The target is the head-to-tail stopper: MNAADAIAAAWFVWPVSVQRHAGEGPYEPAFDPAVTVLGKITTKRKLVKAADGSEVISEARVSMHVNTLTIPVGSLVTFPPEFGGRTAVVLAEQRHDDGNGLTPNFYSIDLT

The starting binder is a nanobody, numbered sequentially along its chain: QVQLVESGGGLVQAGGSLRLSCAASGSIGFIAEMGWYRQAPGKQRELVATITSDGTINYADSVKGRFTISRDNAKNTVYLQMNSLKPEDTAVYYCRHLILRGRLGYDYWGQGTQVTVSS

Predicted structure:
Amino acid sequence: MNAADAIAAAWFVWPVSVQRHAGEGPYEPAFDPAVTVLGKITTKRKLVKAADGSEVISEARVSMHVNTLTIPVGSLVTFPPEFGGRTAVVLAEQRHDDGNGLTPNFYSIDLT
Amino acid sequence: QVQLVESGGGLVQAGGSLRLSCAASGSIGFIAEMGWYRQAPGKQRELVATITSDGTINYADSVKGRFTISRDNAKNTVYLQMNSLKPEDTAVYYCRHLILRGRLGYDYWGQGTQVTVSS
């Protein structure tokens, strides 16, 4: 079990439902079917830079295994009941992977 | 700009029923989720019921079987039918819409409507 797997087993325990943004029609977005991803949920307001370059306030962050399939900006994420059960939109996503194991590797998304 | 207007709250005896409505107006984009939340004095706001754009419905355990969420897409309106009301349902009920414009998400909340259930 590598370091990323050990971190995931210890820290990423909360199930979130993820509907990945799959494209845009002229009238409405399209989404993949919902899947469950395990993560660490942090409910802390912070200023983040959205994909269009604007500054927006993020209400939550989910950190996940570094090899998590990309969750694009505009994807929908539903929190478990312990965190209020609301659905939020991905504002930004970041993959921290230094390839050498000197720092923790993980994947994170910032949410409305 | 989107405005949410709630109605249907009030005082009711235990065992009674109320129907809440929340109508959205303004420049409405794609509504990804509509929902109802409530907050009793001294408690955190909690989810009551949600309905997503694909029709998926979720209820808090405490209201399953008693409350029914529905929507009228033509009117951008969400409803909460509350039956078999109990004193513990007493709270301010808030309507929420999650609206998407492109890849950007926006939360809109109503002002809240008081529901009081007397024993």

All structures and changes in binding described here are computer predictions, not laboratory measurements.

The first mutant combines L100G and G102Y in the binder's CDR3 loop and is a far poorer predicted binder than the starting design. L100 originally rests against the target's F31, L76 and V89, while G102 only grazes target E24. The mutant cannot be placed on the target with confidence. Losing a hydrophobic side chain or replacing a flexible glycine with a bulky ring could each be responsible. The starting design remains the incumbent, the best design so far.

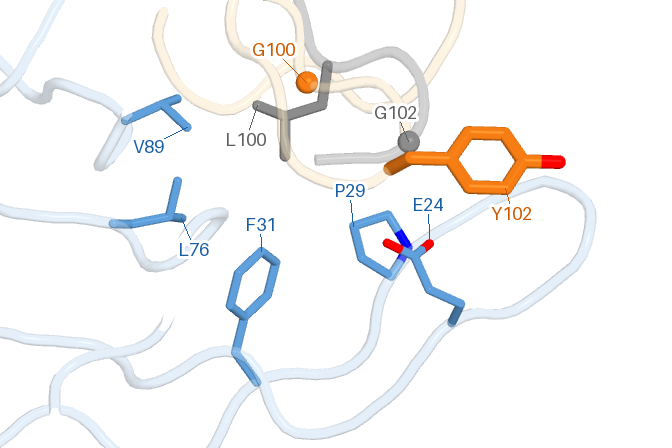
L100G and G102Y beside target E24, P29, F31, L76 and V89, with old side chains in gray, new ones in orange and target residues in blue. The close-ups each come from a single predicted structure, whose polar contacts are dashed; only those that persist from model to model count as bonds in the text.

Y106A, also in CDR3, is expected to help a great deal. The tyrosine has no consistent partner on the target, and the alanine only brushes target T112. Meanwhile, binder L100 trades the target's F31 and L76 for G74. These contacts do not explain so large a gain, though removing the ring may let the loop settle more favorably. This mutant becomes the incumbent.

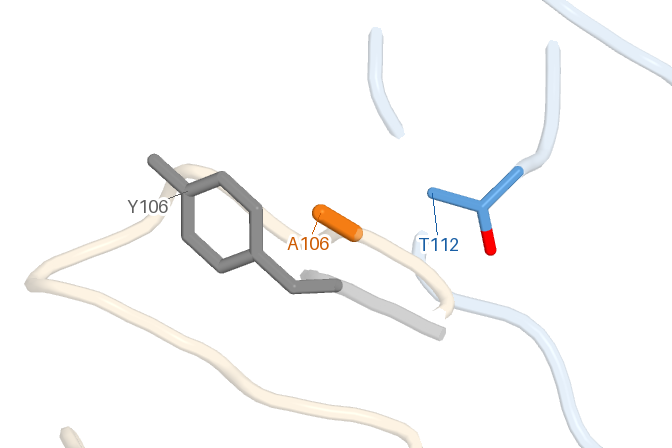
Y106A shown with target T112.

Adding L98F and G105F to CDR3 gives a much poorer predicted binder. In the incumbent, L98 lies along the target strand at T87, A88 and V89, and G105 lightly touches target V89, L91 and T112. With both phenylalanines present, no reliable binding arrangement emerges. There may be too little room for rings against this strand, but neither edit can be blamed alone. Both are dropped.

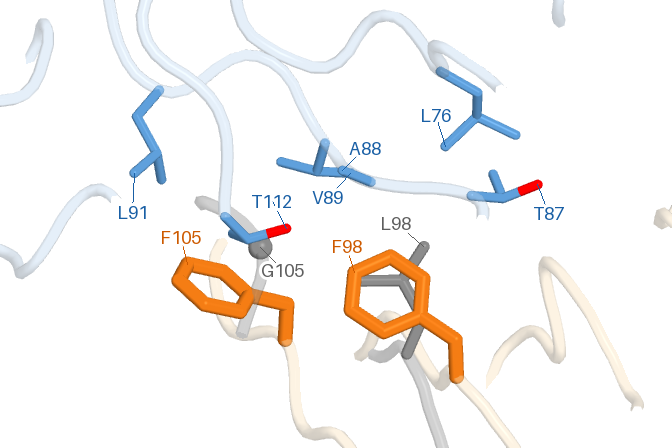
L98F and G105F among target L76, T87, A88, V89, L91 and T112.

The CDR3 pair R103T and D107W is expected to hurt badly. R103 packs against target H21, V73 and G74, hydrogen bonds to H21 and the V73 backbone, and forms a salt bridge with E24. D107 merely skims target R86 and T112. The mutant has no convincing placement. Threonine lacks the reach and charge of arginine, which is a plausible cause, although the bulky tryptophan may contribute. The incumbent stands.

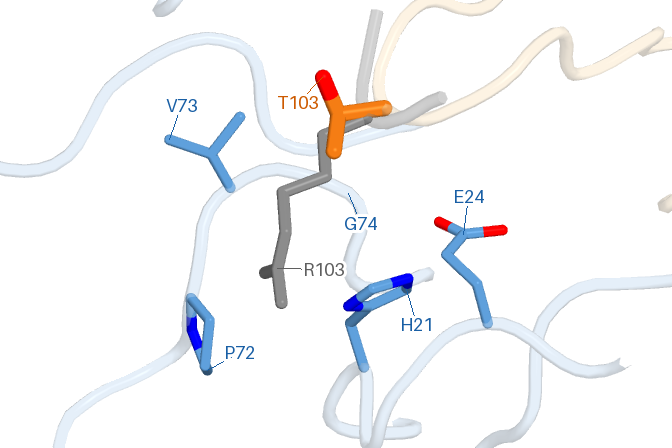
R103T with target H21, E24, P72, V73 and G74.

With E33Q in CDR1 and D107F in CDR3, the nanobody is a far poorer predicted binder. E33 sits against target T87 and hydrogen bonds to both its side chain and its backbone, whereas D107 has only glancing contact with target R86 and T112. The mutant's position is too uncertain to assign new contacts. Glutamine removes a charge and turns a hydrogen bond acceptor into a donor, which could spoil the pairing with T87, but its effect cannot be separated from the phenylalanine's. Neither edit is kept.

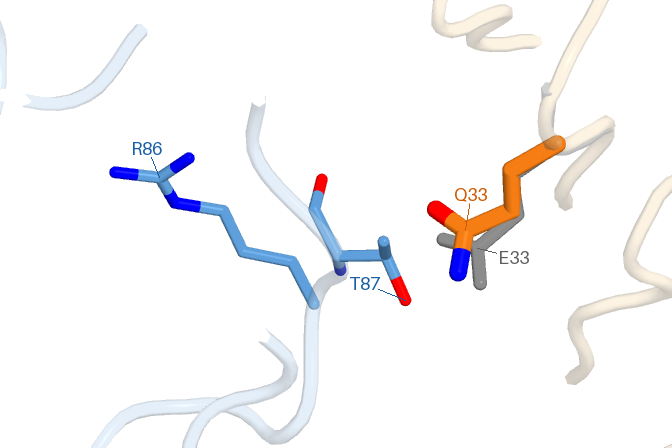
E33Q laid onto the incumbent's pose, near target R86 and T87.

On its own, the CDR3 edit L98I is expected to hurt. Leucine covers target T87, A88 and V89, but isoleucine reaches only T87. Binder E33 also loses its packing and backbone hydrogen bond with T87, although binder L104 gains contact with target D52. Isoleucine is as hydrophobic as leucine but branches closer to the backbone, so shape appears to matter here. Leucine stays.

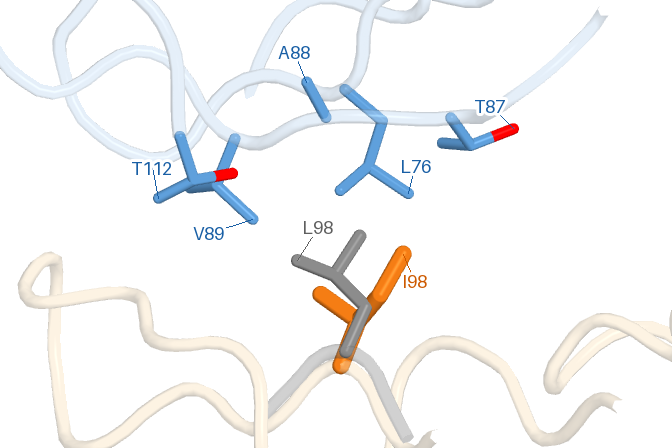
L98I beside target L76, T87, A88, V89 and T112.

Further along CDR3, L104T makes a poorer predicted binder. The leucine lightly touches the target's A50 and D52, while the shorter, more polar threonine finds no lasting partner. Binder L100 also loses contact with target G74. L104 may therefore help position the loop despite its slight direct contact, and it is retained.

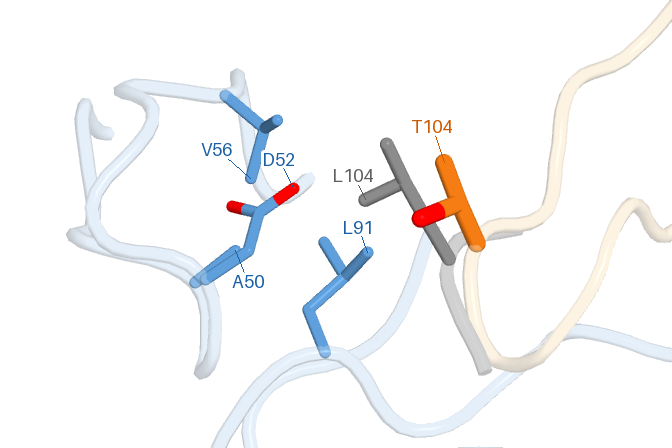
L104T with target A50, D52, V56 and L91.

The mutant carrying D107N in CDR3 is a better predicted binder. Aspartate grazes target R86 and T112, and asparagine grazes target E59 and T112, so no strong new contact accounts for the gain. Because the side chains are similar in size, a reasonable inference is that shedding a negative charge near the acidic E59 is favorable. D107N joins Y106A in the incumbent.

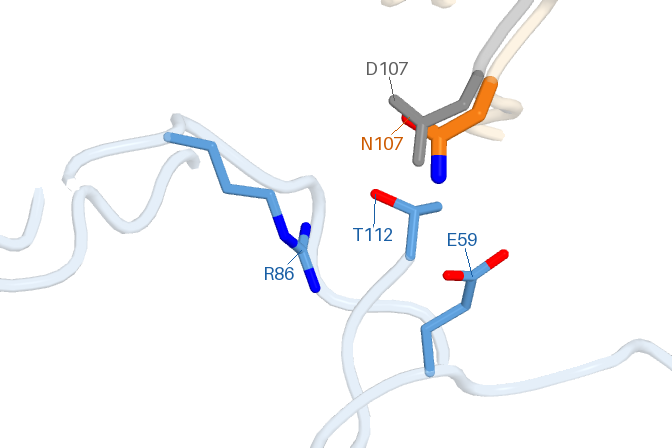
D107N near target E59, R86 and T112.

In CDR1, F30Y leaves predicted binding about the same. Phenylalanine lies against the target loop at E28 and P29, and tyrosine keeps both contacts while adding target F31. Either aromatic ring seems to suit this surface, with no evident benefit from the hydroxyl. The incumbent keeps F30.

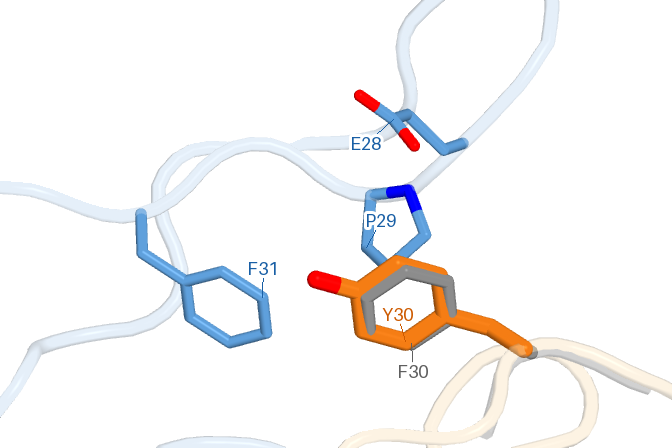
F30Y against target E28, P29 and F31.

Lengthening the CDR3 amide with N107Q is expected to make little difference. Where asparagine only brushes target E59 and T112, glutamine forms a hydrogen bond to E59, and binder L100 regains target F31. The tie fits the idea that a neutral amide matters more than this particular bond, which may only replace one made with water. N107 remains.

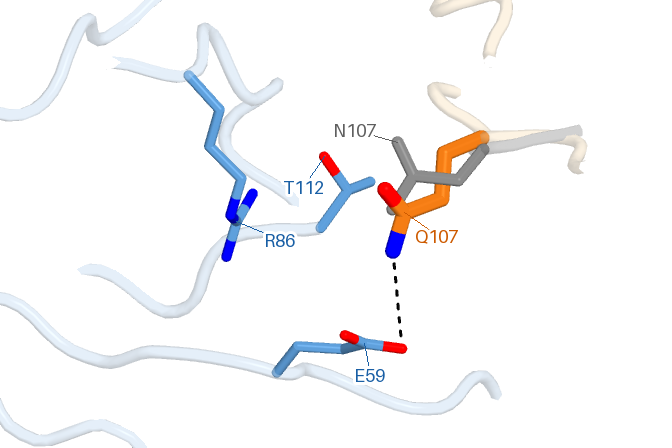
N107Q with target E59, R86 and T112.

R96L, at the base of CDR3, is expected to hurt severely. The arginine sits close to the target's R86, an apparently unfavorable meeting of positive charges, but it also hydrogen bonds to the backbone of target T87. Leucine removes both the charge and the hydrogen bond donor, and no trustworthy complex is predicted. The backbone bond, or arginine's role in supporting the loop, probably outweighs any repulsion. The edit is discarded.

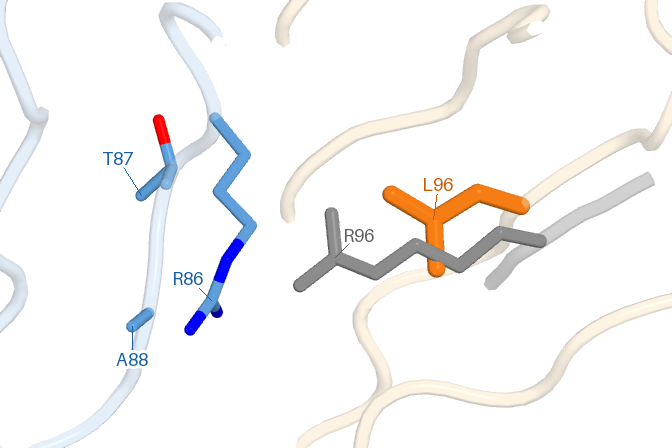
R96L beside target R86, T87 and A88.

The CDR2 edit T52Y yields a poorer predicted binder. Threonine scarcely reaches target T87, whereas tyrosine hydrogen bonds to target Q19 and leans on L76. Elsewhere, however, binder R103 loses its hydrogen bond to target H21. The larger ring may make its own contacts at the expense of the overall fit. The incumbent is unchanged.

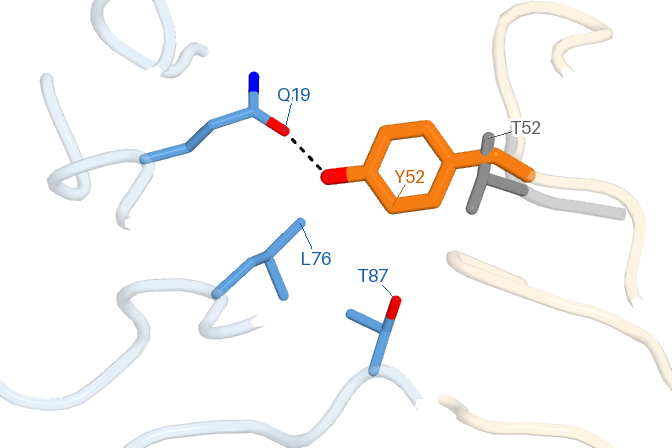
T52Y with target Q19, L76 and T87.

Together, A32P in CDR1 and R101K in CDR3 are expected to help. Proline rests on target L76 just as alanine does, and neither residue at 101 holds a consistent contact. The surroundings rearrange: binder E33, L98 and L100 gain packing against target R86, T112 and F31 respectively, while binder L47 leaves target G85 and L100 leaves target G74. Proline may stiffen CDR1 in a useful shape, but the credit belongs to the pair. Both edits enter the incumbent.

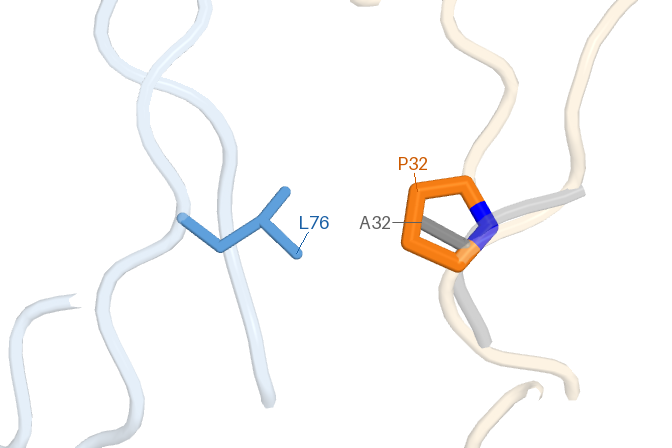
A32P next to target L76.

T50S in CDR2 produces about as good a predicted binder as the incumbent. Threonine's faint contact with target G85 disappears with serine, as does the packing of binder L47 on target R86 and of binder L98 on target T112. The methyl group and these contacts seem to contribute little. With nothing gained, T50 stays.

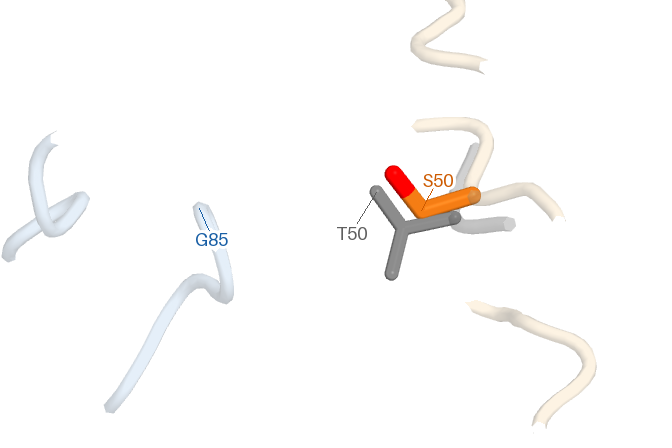
T50S near target G85.

Back in CDR1, E33T makes a far poorer predicted binder. The glutamate packs against target R86 and T87 and hydrogen bonds to the side chain and backbone of T87. With threonine, the nanobody has no dependable placement. This single edit isolates the importance of position 33, where a short, neutral side chain probably cannot reproduce the carboxylate's bonds. E33 is kept.

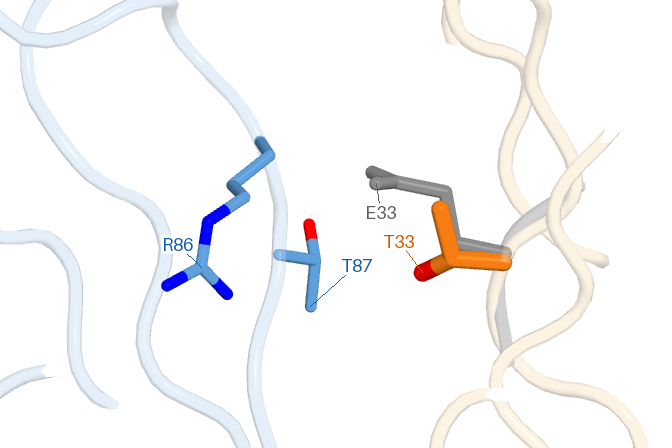
E33T laid onto the incumbent's pose, with target R86 and T87.

Combining G102S and N107R in CDR3 is expected to hurt greatly. Serine loses glycine's light touch on target H21 and E24. Asparagine packs against target T112, whereas the new arginine approaches the like-charged target R86 and hydrogen bonds to the T87 backbone. The nanobody shifts, its R96 loses those same interactions, and its L47 leaves R86. R107 appears to displace R96, although the serine may share the blame. Neither edit is carried forward.

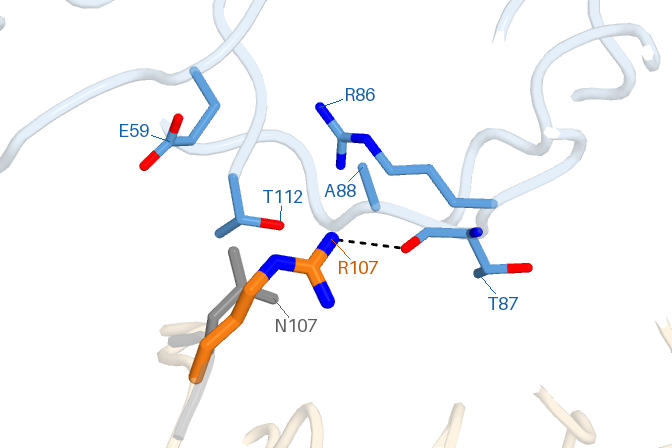
N107R among target E59, R86, T87, A88 and T112.

The CDR3 mutant R103H is a poorer predicted binder. Histidine preserves the packing against target H21 and V73 but lacks arginine's hydrogen bond to the V73 backbone. This suggests that the site calls for a long hydrogen bond donor as well as bulk, consistent with the earlier pair containing R103T. Arginine stays.

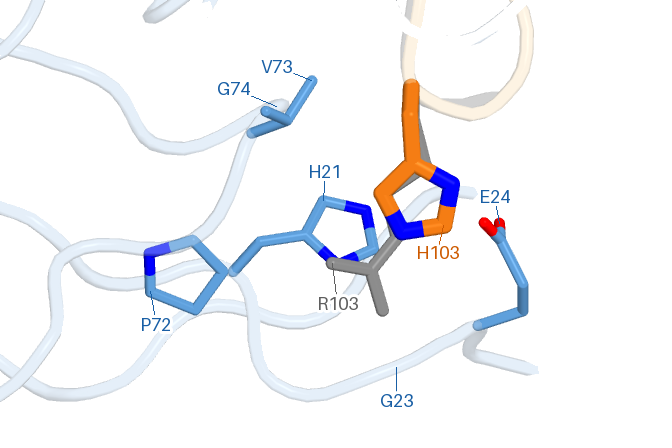
R103H with target H21, G23, E24, P72, V73 and G74.

F30Y, tried again now that CDR1 carries P32, is expected neither to help nor to hurt appreciably. Phenylalanine already contacts target E28, P29 and F31 in this incumbent, and tyrosine covers the same residues. The ring again seems to be what counts, and the edit is not adopted.

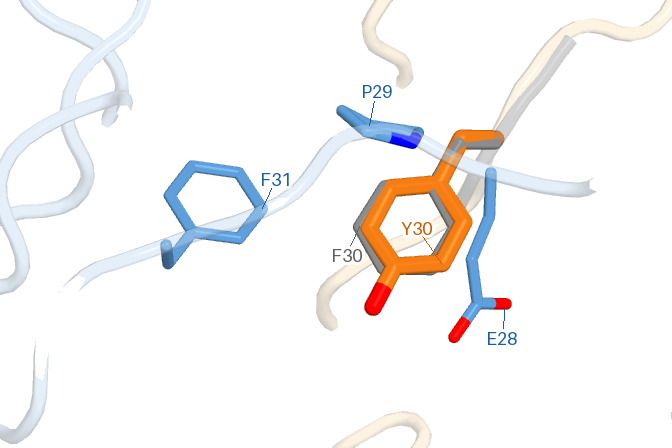
F30Y beside target E28, P29 and F31.

The best design overall carries A32P, R101K, Y106A and D107N. It is a far better predicted binder than the starting nanobody, and its interface is modelled with confidence.

Its sequence is: QVQLVESGGGLVQAGGSLRLSCAASGSIGFIPEMGWYRQAPGKQRELVATITSDGTINYADSVKGRFTISRDNAKNTVYLQMNSLKPEDTAVYYCRHLILKGRLGANYWGQGTQVTVSS

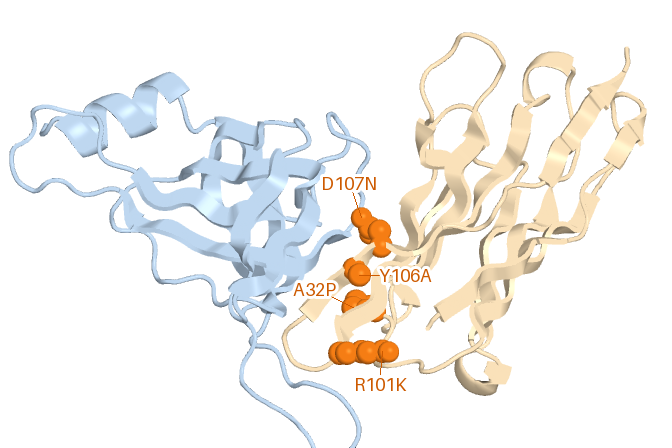
The whole final complex, with the target in pale blue, the binder in pale orange and the side chains that differ from the start as orange spheres.

Against this target, the predictions favor a binder anchored on the strand from T87 to V89. Binder E33 and R96 supply long, charged side chains that hydrogen bond to target T87, and L98 supplies a hydrophobic shape that lies along the strand. Nearby, arginine at binder position 103 reaches target H21 and the V73 backbone, and either phenylalanine or tyrosine at 30 covers target E28, P29 and F31. In the final model, binder P32, L47 and L100 add packing against target L76, R86 and F31 respectively, and binder N58 hydrogen bonds to the backbone of target G84.

Around that core, the predictions favor a small alanine at binder position 106, a neutral amide at 107, leucine at 104, and P32 with K101 as a pair. They disfavor shortening E33, R96 or R103, moving the branch at 98, and placing tyrosine at 52. Paired edits that put aromatic rings into CDR3 or an arginine at 107 also fare badly. Extra contacts alone are a poor guide here, since the largest predicted gain comes from trimming a side chain that has no consistent contact with the target.